A tryptophan in a loop of gamma-glutamylcyclotransferase from Acidimicrobiales marked the site addressed by this nanobody, alongside a largely nonpolar helical surface. The structures and binding outcomes described here were all predictions, with no affinity measurements behind them.

Target sequence: MPPLFVYGTLMPGHLRWAVLEPHAVGWRPAAVEGRTYDSGRGWPAAVFAPGDDLVRGWAVDLDPDVADVVLAHLDEVEGVDAGLFRRVEVALLGGEPVVAYEWASATGDMVAIDAWDGTDEA

Starting nanobody: QVQLVESGGGLVQPGGSLRLSCAASGFSFAWYTMNWVRQPPGKGLEWVSGISPDGSRTTYADSVEGRFTIIRDNDKKMVYLQMTSLKTEDTAVYYCARENPHGPPYTVDGLDVEGQGTQVTVSS

Residues were numbered sequentially along each chain, without an antibody numbering scheme. The tryptophan, target Trp43, met binder His102. Each step modified the working design, meaning the best one found up to that point.

## Step 1: Position 31

Binder Trp31, which lay against target Val19, His23, Val70, His73 and Leu74, was changed to Tyr. Predicted binding was essentially unchanged, and the starting design was retained. Tyr gave up His23 and Val70 but reached target Val77, suggesting that a smaller aromatic ring could cover this helical patch comparably well.

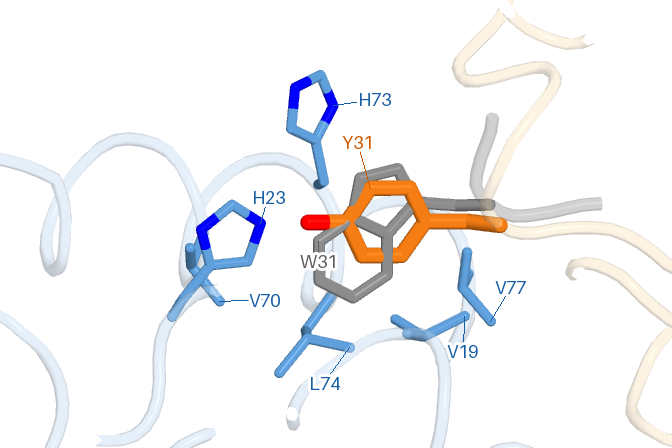
Trp31 to Tyr, with the old side chain gray, the new one orange and target residues, including Val19, His73 and Val77, blue. Each close-up shows one of several predicted models, with close polar atoms joined by dashes; the description keeps to bonds found in a majority of the models.

## Step 2: Positions 31 and 105

Trp31 to Tyr was repeated together with Pro105 to Leu; the proline had no stable target contact. The pair gave a predicted gain and entered the working design. Leu105 met target Leu15, while Tyr31 covered the helical patch and added a backbone hydrogen bond to target Arg16. Binder Glu99 also gained a salt bridge to Arg16, and His102 a backbone hydrogen bond to target Arg41. Since Tyr31 alone had been neutral, the nonpolar leucine probably contributed, possibly in concert with it.

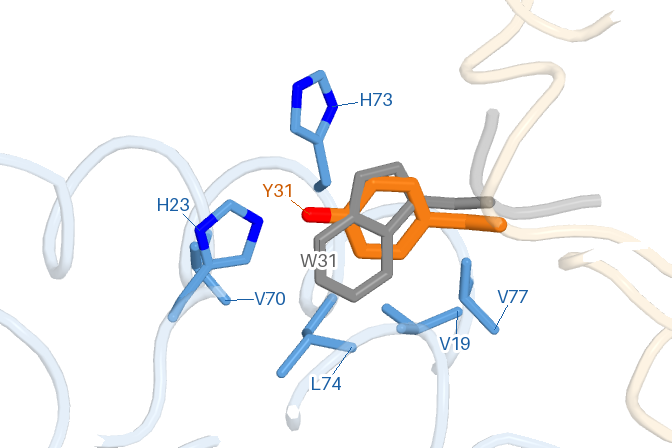
Trp31 to Tyr beside target Val19, His73, Leu74 and Val77.

## Step 3: Positions 101 and 103

Pro101 to Leu was combined with Gly103 to Glu. The proline had rested on target Val77, and the glycine had grazed target Arg41 and Trp43. A large predicted loss followed. Leu101 kept Val77 and made a backbone hydrogen bond to Trp43, but Glu103 only brushed Arg41. Packing was lost elsewhere, including that of binder His102 against target Glu78. Proline and glycine have unusual backbone preferences, so replacing them may have distorted the loop.

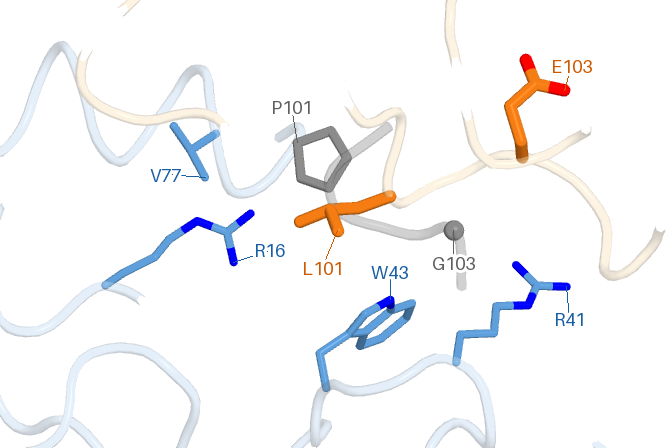
Pro101 to Leu and Gly103 to Glu near target Arg41, Trp43 and Val77.

## Step 4: Positions 31 and 33

Tyr31 to Glu replaced the ring on the helical patch, while Thr33 to Tyr enlarged a residue that skimmed target Leu15 and Arg16. Together they were predicted to impair binding severely. The nanobody adopted a different pose, with Glu31 marginally touching target Thr119 through Glu121. Tyr33 hydrogen-bonded to target Asp38 and lay against Gly40 through Gly42 and Trp116. A carboxylate probably suited the nonpolar patch poorly, although the bulk of Tyr33 could also have driven the shift.

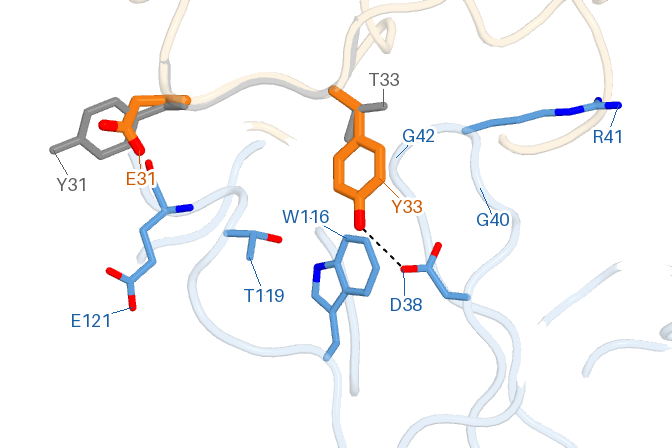
Tyr31 to Glu and Thr33 to Tyr near target Asp38, Arg41 and Trp116, with the old binder overlaid on the new pose.

## Step 5: Position 32

Binder Tyr32, which hydrogen-bonded to target Glu76 and leaned on Glu76 and Val77, became Gln. The predicted loss was large. Gln kept the hydrogen bond but not the packing, and binder Pro101 left Val77. A new salt bridge from binder Arg98 to Glu76 did not compensate, implying that the ring's surface mattered.

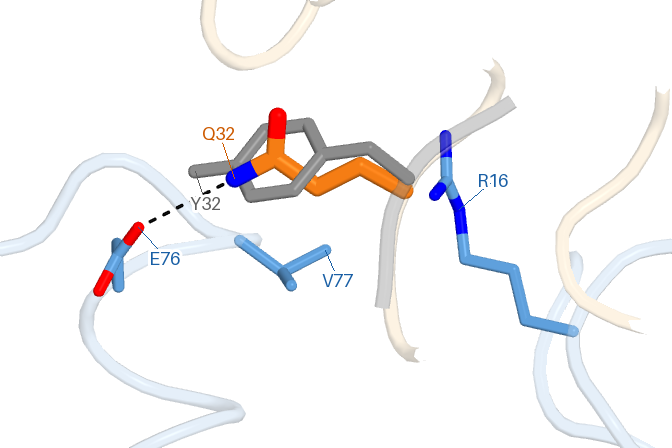
Tyr32 to Gln with target Arg16, Glu76 and Val77.

## Step 6: Positions 31 and 106

Tyr31 to Phe, on the helical patch, accompanied Tyr106 to Asp, where the tyrosine had lightly touched target Leu15. This combination was predicted to impair binding. Phe31 retained target Val19, His73 and Leu74 but lost Val77 and the backbone bond to Arg16. Asp106 made no lasting contact, and binder Arg57 left target Leu15 and Ala122. Either the missing hydroxyl or the added charge could have been responsible.

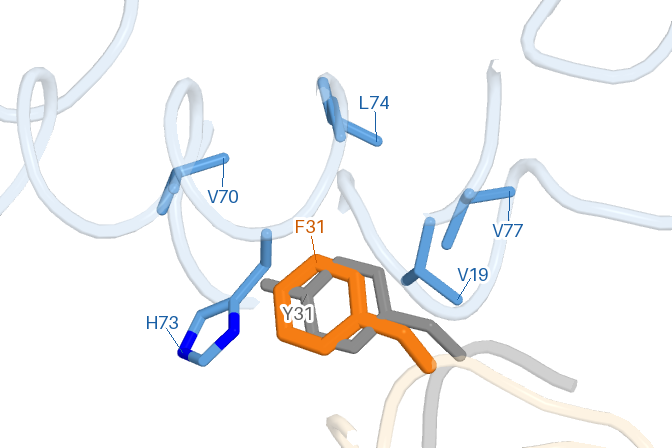
Tyr31 to Phe among target Val19, His73, Leu74 and Val77.

## Step 7: Position 53

Pro53 to Phe altered a binder residue that touched target Val19. The replacement was predicted to improve binding and was carried forward. Phe spanned target Leu15, Arg16 and Val19. This broader packing apparently outweighed the contacts lost between binder Asp54 and target Ala18, and between binder Arg57 and Leu15.

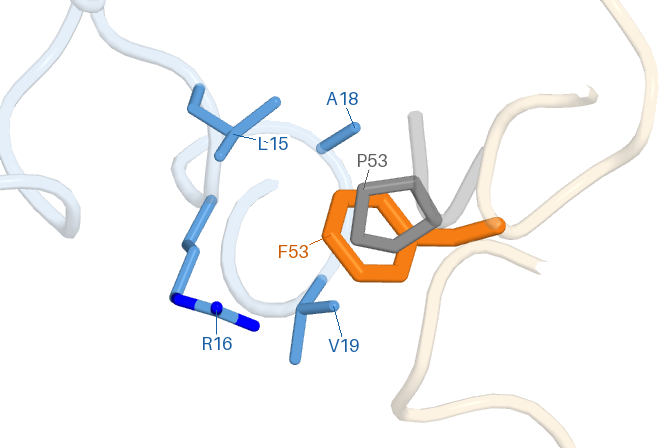
Pro53 to Phe beside target Leu15, Arg16, Ala18 and Val19.

## Step 8: Positions 31 and 53

Tyr31 to Phe was paired with Phe53 to Pro, changing the rings that covered the helical patch and target Leu15, Arg16 and Val19. The result was a large predicted loss. Phe31 again lacked the contact with target Val77, and Pro53 kept only Val19, although binder Asp54 regained target Ala18. Reduced packing at both positions plausibly contributed.

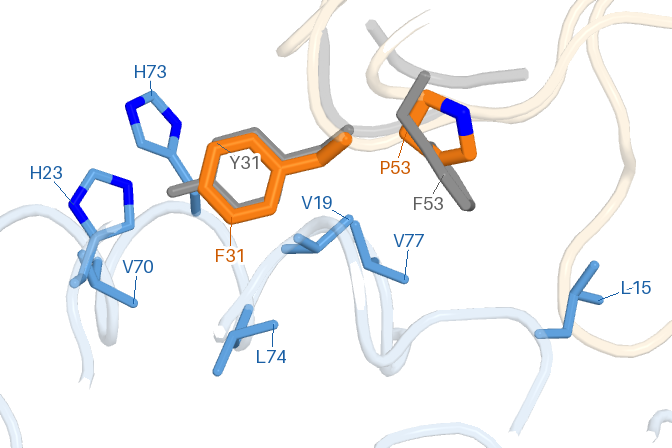
Tyr31 to Phe and Phe53 to Pro with target Leu15, Val19, His73 and Val77.

## Step 9: Position 102

Binder His102 was changed to Lys. It had nestled among target Trp43, Glu78, Leu84 and Phe85, with a hydrogen bond to Glu78 and a backbone bond to Arg41. Predicted binding fell sharply. The variant could not be placed reliably on the target, so no contacts could explain the loss, though the compact ring may have suited this pocket better than a flexible chain.

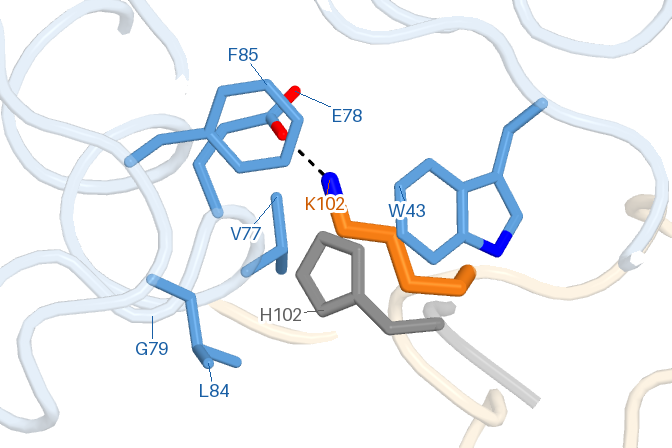
His102 to Lys with target Trp43, Glu78, Leu84 and Phe85.

## Step 10: Positions 33 and 107

Thr33 to Leu and Thr107 to Glu replaced binder residues that had no persistent target contact at this stage. A predicted gain brought both into the working design. Leu33 reached target Leu15, whereas Glu107 still made no stable contact. Added nonpolar packing was a plausible cause, but neither replacement was tested alone.

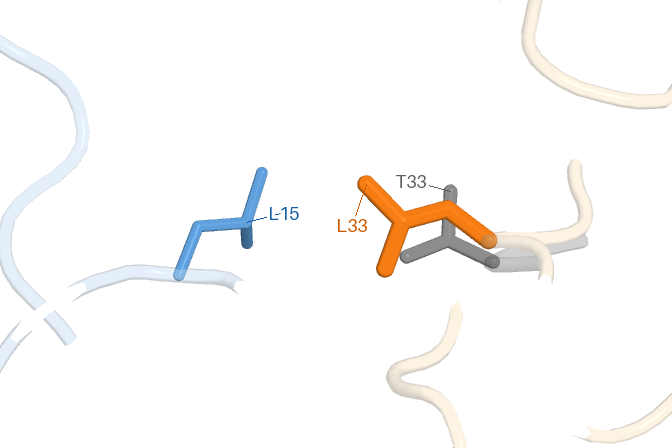
Thr33 to Leu next to target Leu15.

## Step 11: Positions 102 and 104

His102 to Lys was tried with Pro104 to Ile. The histidine had occupied the Trp43 pocket, and the proline had grazed target Arg41. The pair produced a predicted loss. This time Lys102 occupied the pocket and formed a salt bridge with target Glu78, but lacked the backbone bond to Trp43; Ile104 scarcely reached Arg41. Charge pairing seemed an inadequate substitute for histidine's fit, although Ile104 may have shared responsibility.

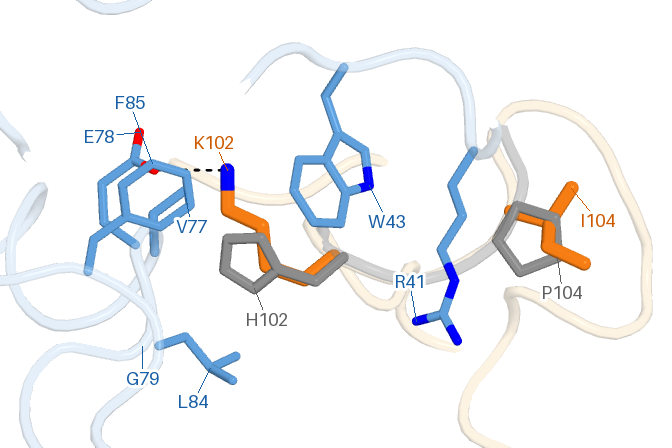
His102 to Lys and Pro104 to Ile near target Arg41, Trp43 and Glu78.

## Step 12: Position 28

Binder Ser28, which hydrogen-bonded to target His73 and Glu76, became Ile. This was predicted to impair binding. Ile lay against both residues and kept a backbone bond to Glu76, but the side-chain hydrogen bonds disappeared, as did the packing of binder Tyr32 against Glu76. A small hydroxyl group appeared better matched to this polar spot.

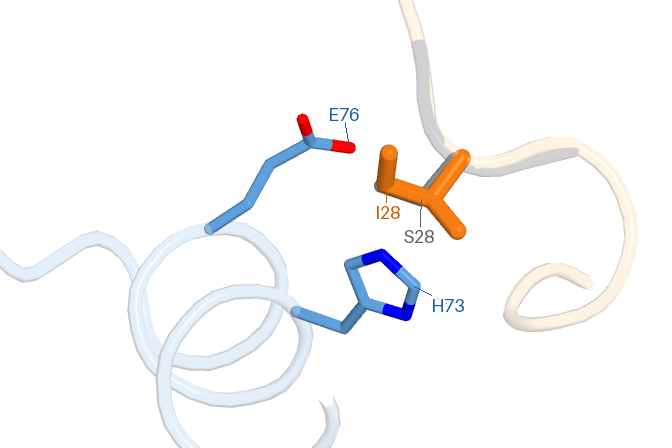
Ser28 to Ile beside target His73 and Glu76.

## Step 13: Positions 102 and 103

His102 to Phe and Gly103 to Ile changed the binder's pocket residue and its neighbour, both of which made backbone hydrogen bonds to target Trp43. The predicted loss was severe. No dependable arrangement of the complex emerged, leaving the cause uncertain. Phe lacked histidine's polar nitrogens, and the branched Ile may have strained the loop.

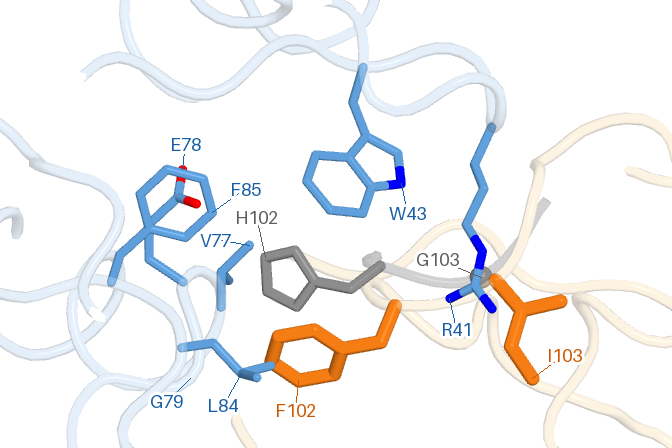
His102 to Phe and Gly103 to Ile, overlaid on the earlier design's pose, with target Trp43, Glu78 and Phe85.

## Step 14: Position 32

Tyr32 to Ser shortened the binder side chain lying across target Glu76 and Val77. A predicted loss resulted. Ser held no consistent contact, presumably because it was too short. As with Gln, a polar group did not appear to substitute for the ring.

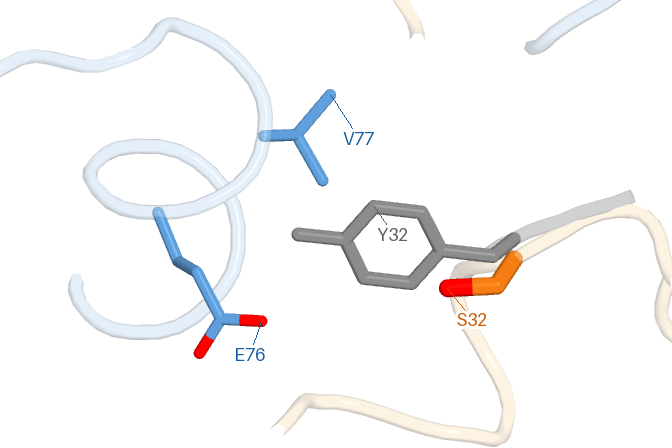
Tyr32 to Ser with target Glu76 and Val77.

## Step 15: Positions 30 and 101

Ala30 to Phe was combined with Pro101 to Trp. The alanine had brushed target Val19, and the proline had rested on target Val77. The replacements were predicted to impair binding greatly. Phe30 met Val19, and Trp101 reached target Leu10, Arg16, Val77 and Glu78. However, binder Tyr31 lost Val77, Leu33 lost target Leu15, and Gly103 lost its backbone bond to target Trp43. The added bulk probably displaced interactions worth more than those it created.

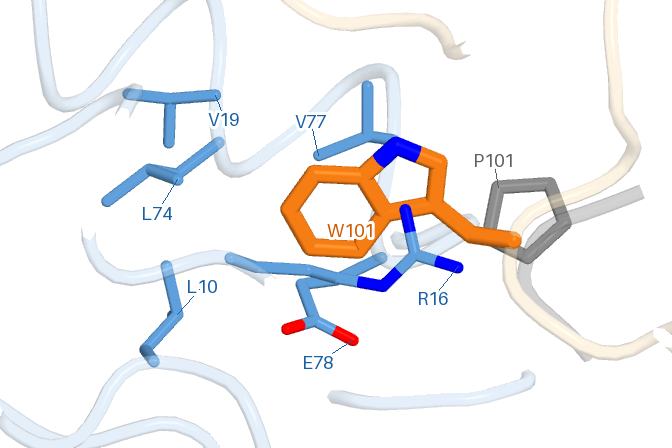
Pro101 to Trp among target Leu10, Arg16, Val77 and Glu78.

## The resulting design

The best design came from step 10 and carried Trp31 to Tyr, Thr33 to Leu, Pro53 to Phe, Pro105 to Leu and Thr107 to Glu. It showed a large predicted gain over the start, with a confidently modelled interface.

Final nanobody: QVQLVESGGGLVQPGGSLRLSCAASGFSFAYYLMNWVRQPPGKGLEWVSGISFDGSRTTYADSVEGRFTIIRDNDKKMVYLQMTSLKTEDTAVYYCARENPHGPLYEVDGLDVEGQGTQVTVSS

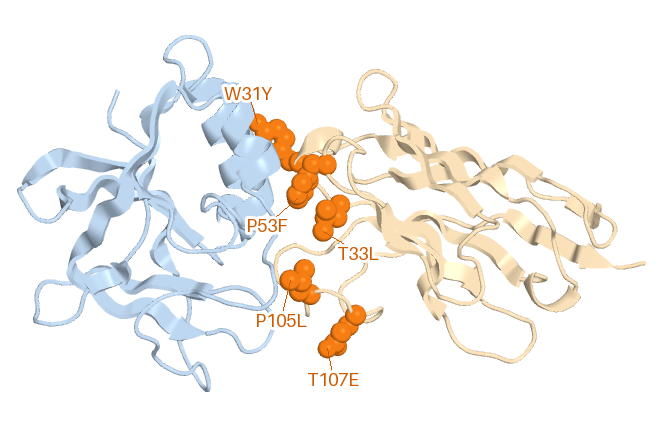
The whole final complex, with the target pale blue, the binder pale orange and side chains differing from the start as orange spheres.

At the target's Trp43 pocket, the predictions favored a binder with His102 flanked by Pro101 and Gly103, combining ring packing with backbone hydrogen bonds. Along the target's helices, they favored Tyr or Trp at binder position 31, Tyr32 against Glu76 and Val77, and the small, polar Ser28 beside His73 and Glu76.

Every predicted gain coincided with new nonpolar contact at target Leu15, which binder Leu33 and Phe53 finally covered, while binder Glu99 paired with target Arg16. Binder Leu105 ended up against target Gly42 and Asp120, with a backbone bond to Arg41; the contribution of Glu107 remained unresolved. The predictions disfavored removing the ring at position 32 or the hydroxyl at 28, as well as every variant that altered positions 101 to 103 or carried Glu or Phe at 31, though most of those included a second replacement. Overall, they favored adding hydrophobic packing around target Leu15 while leaving the binder's pocket-filling residues intact.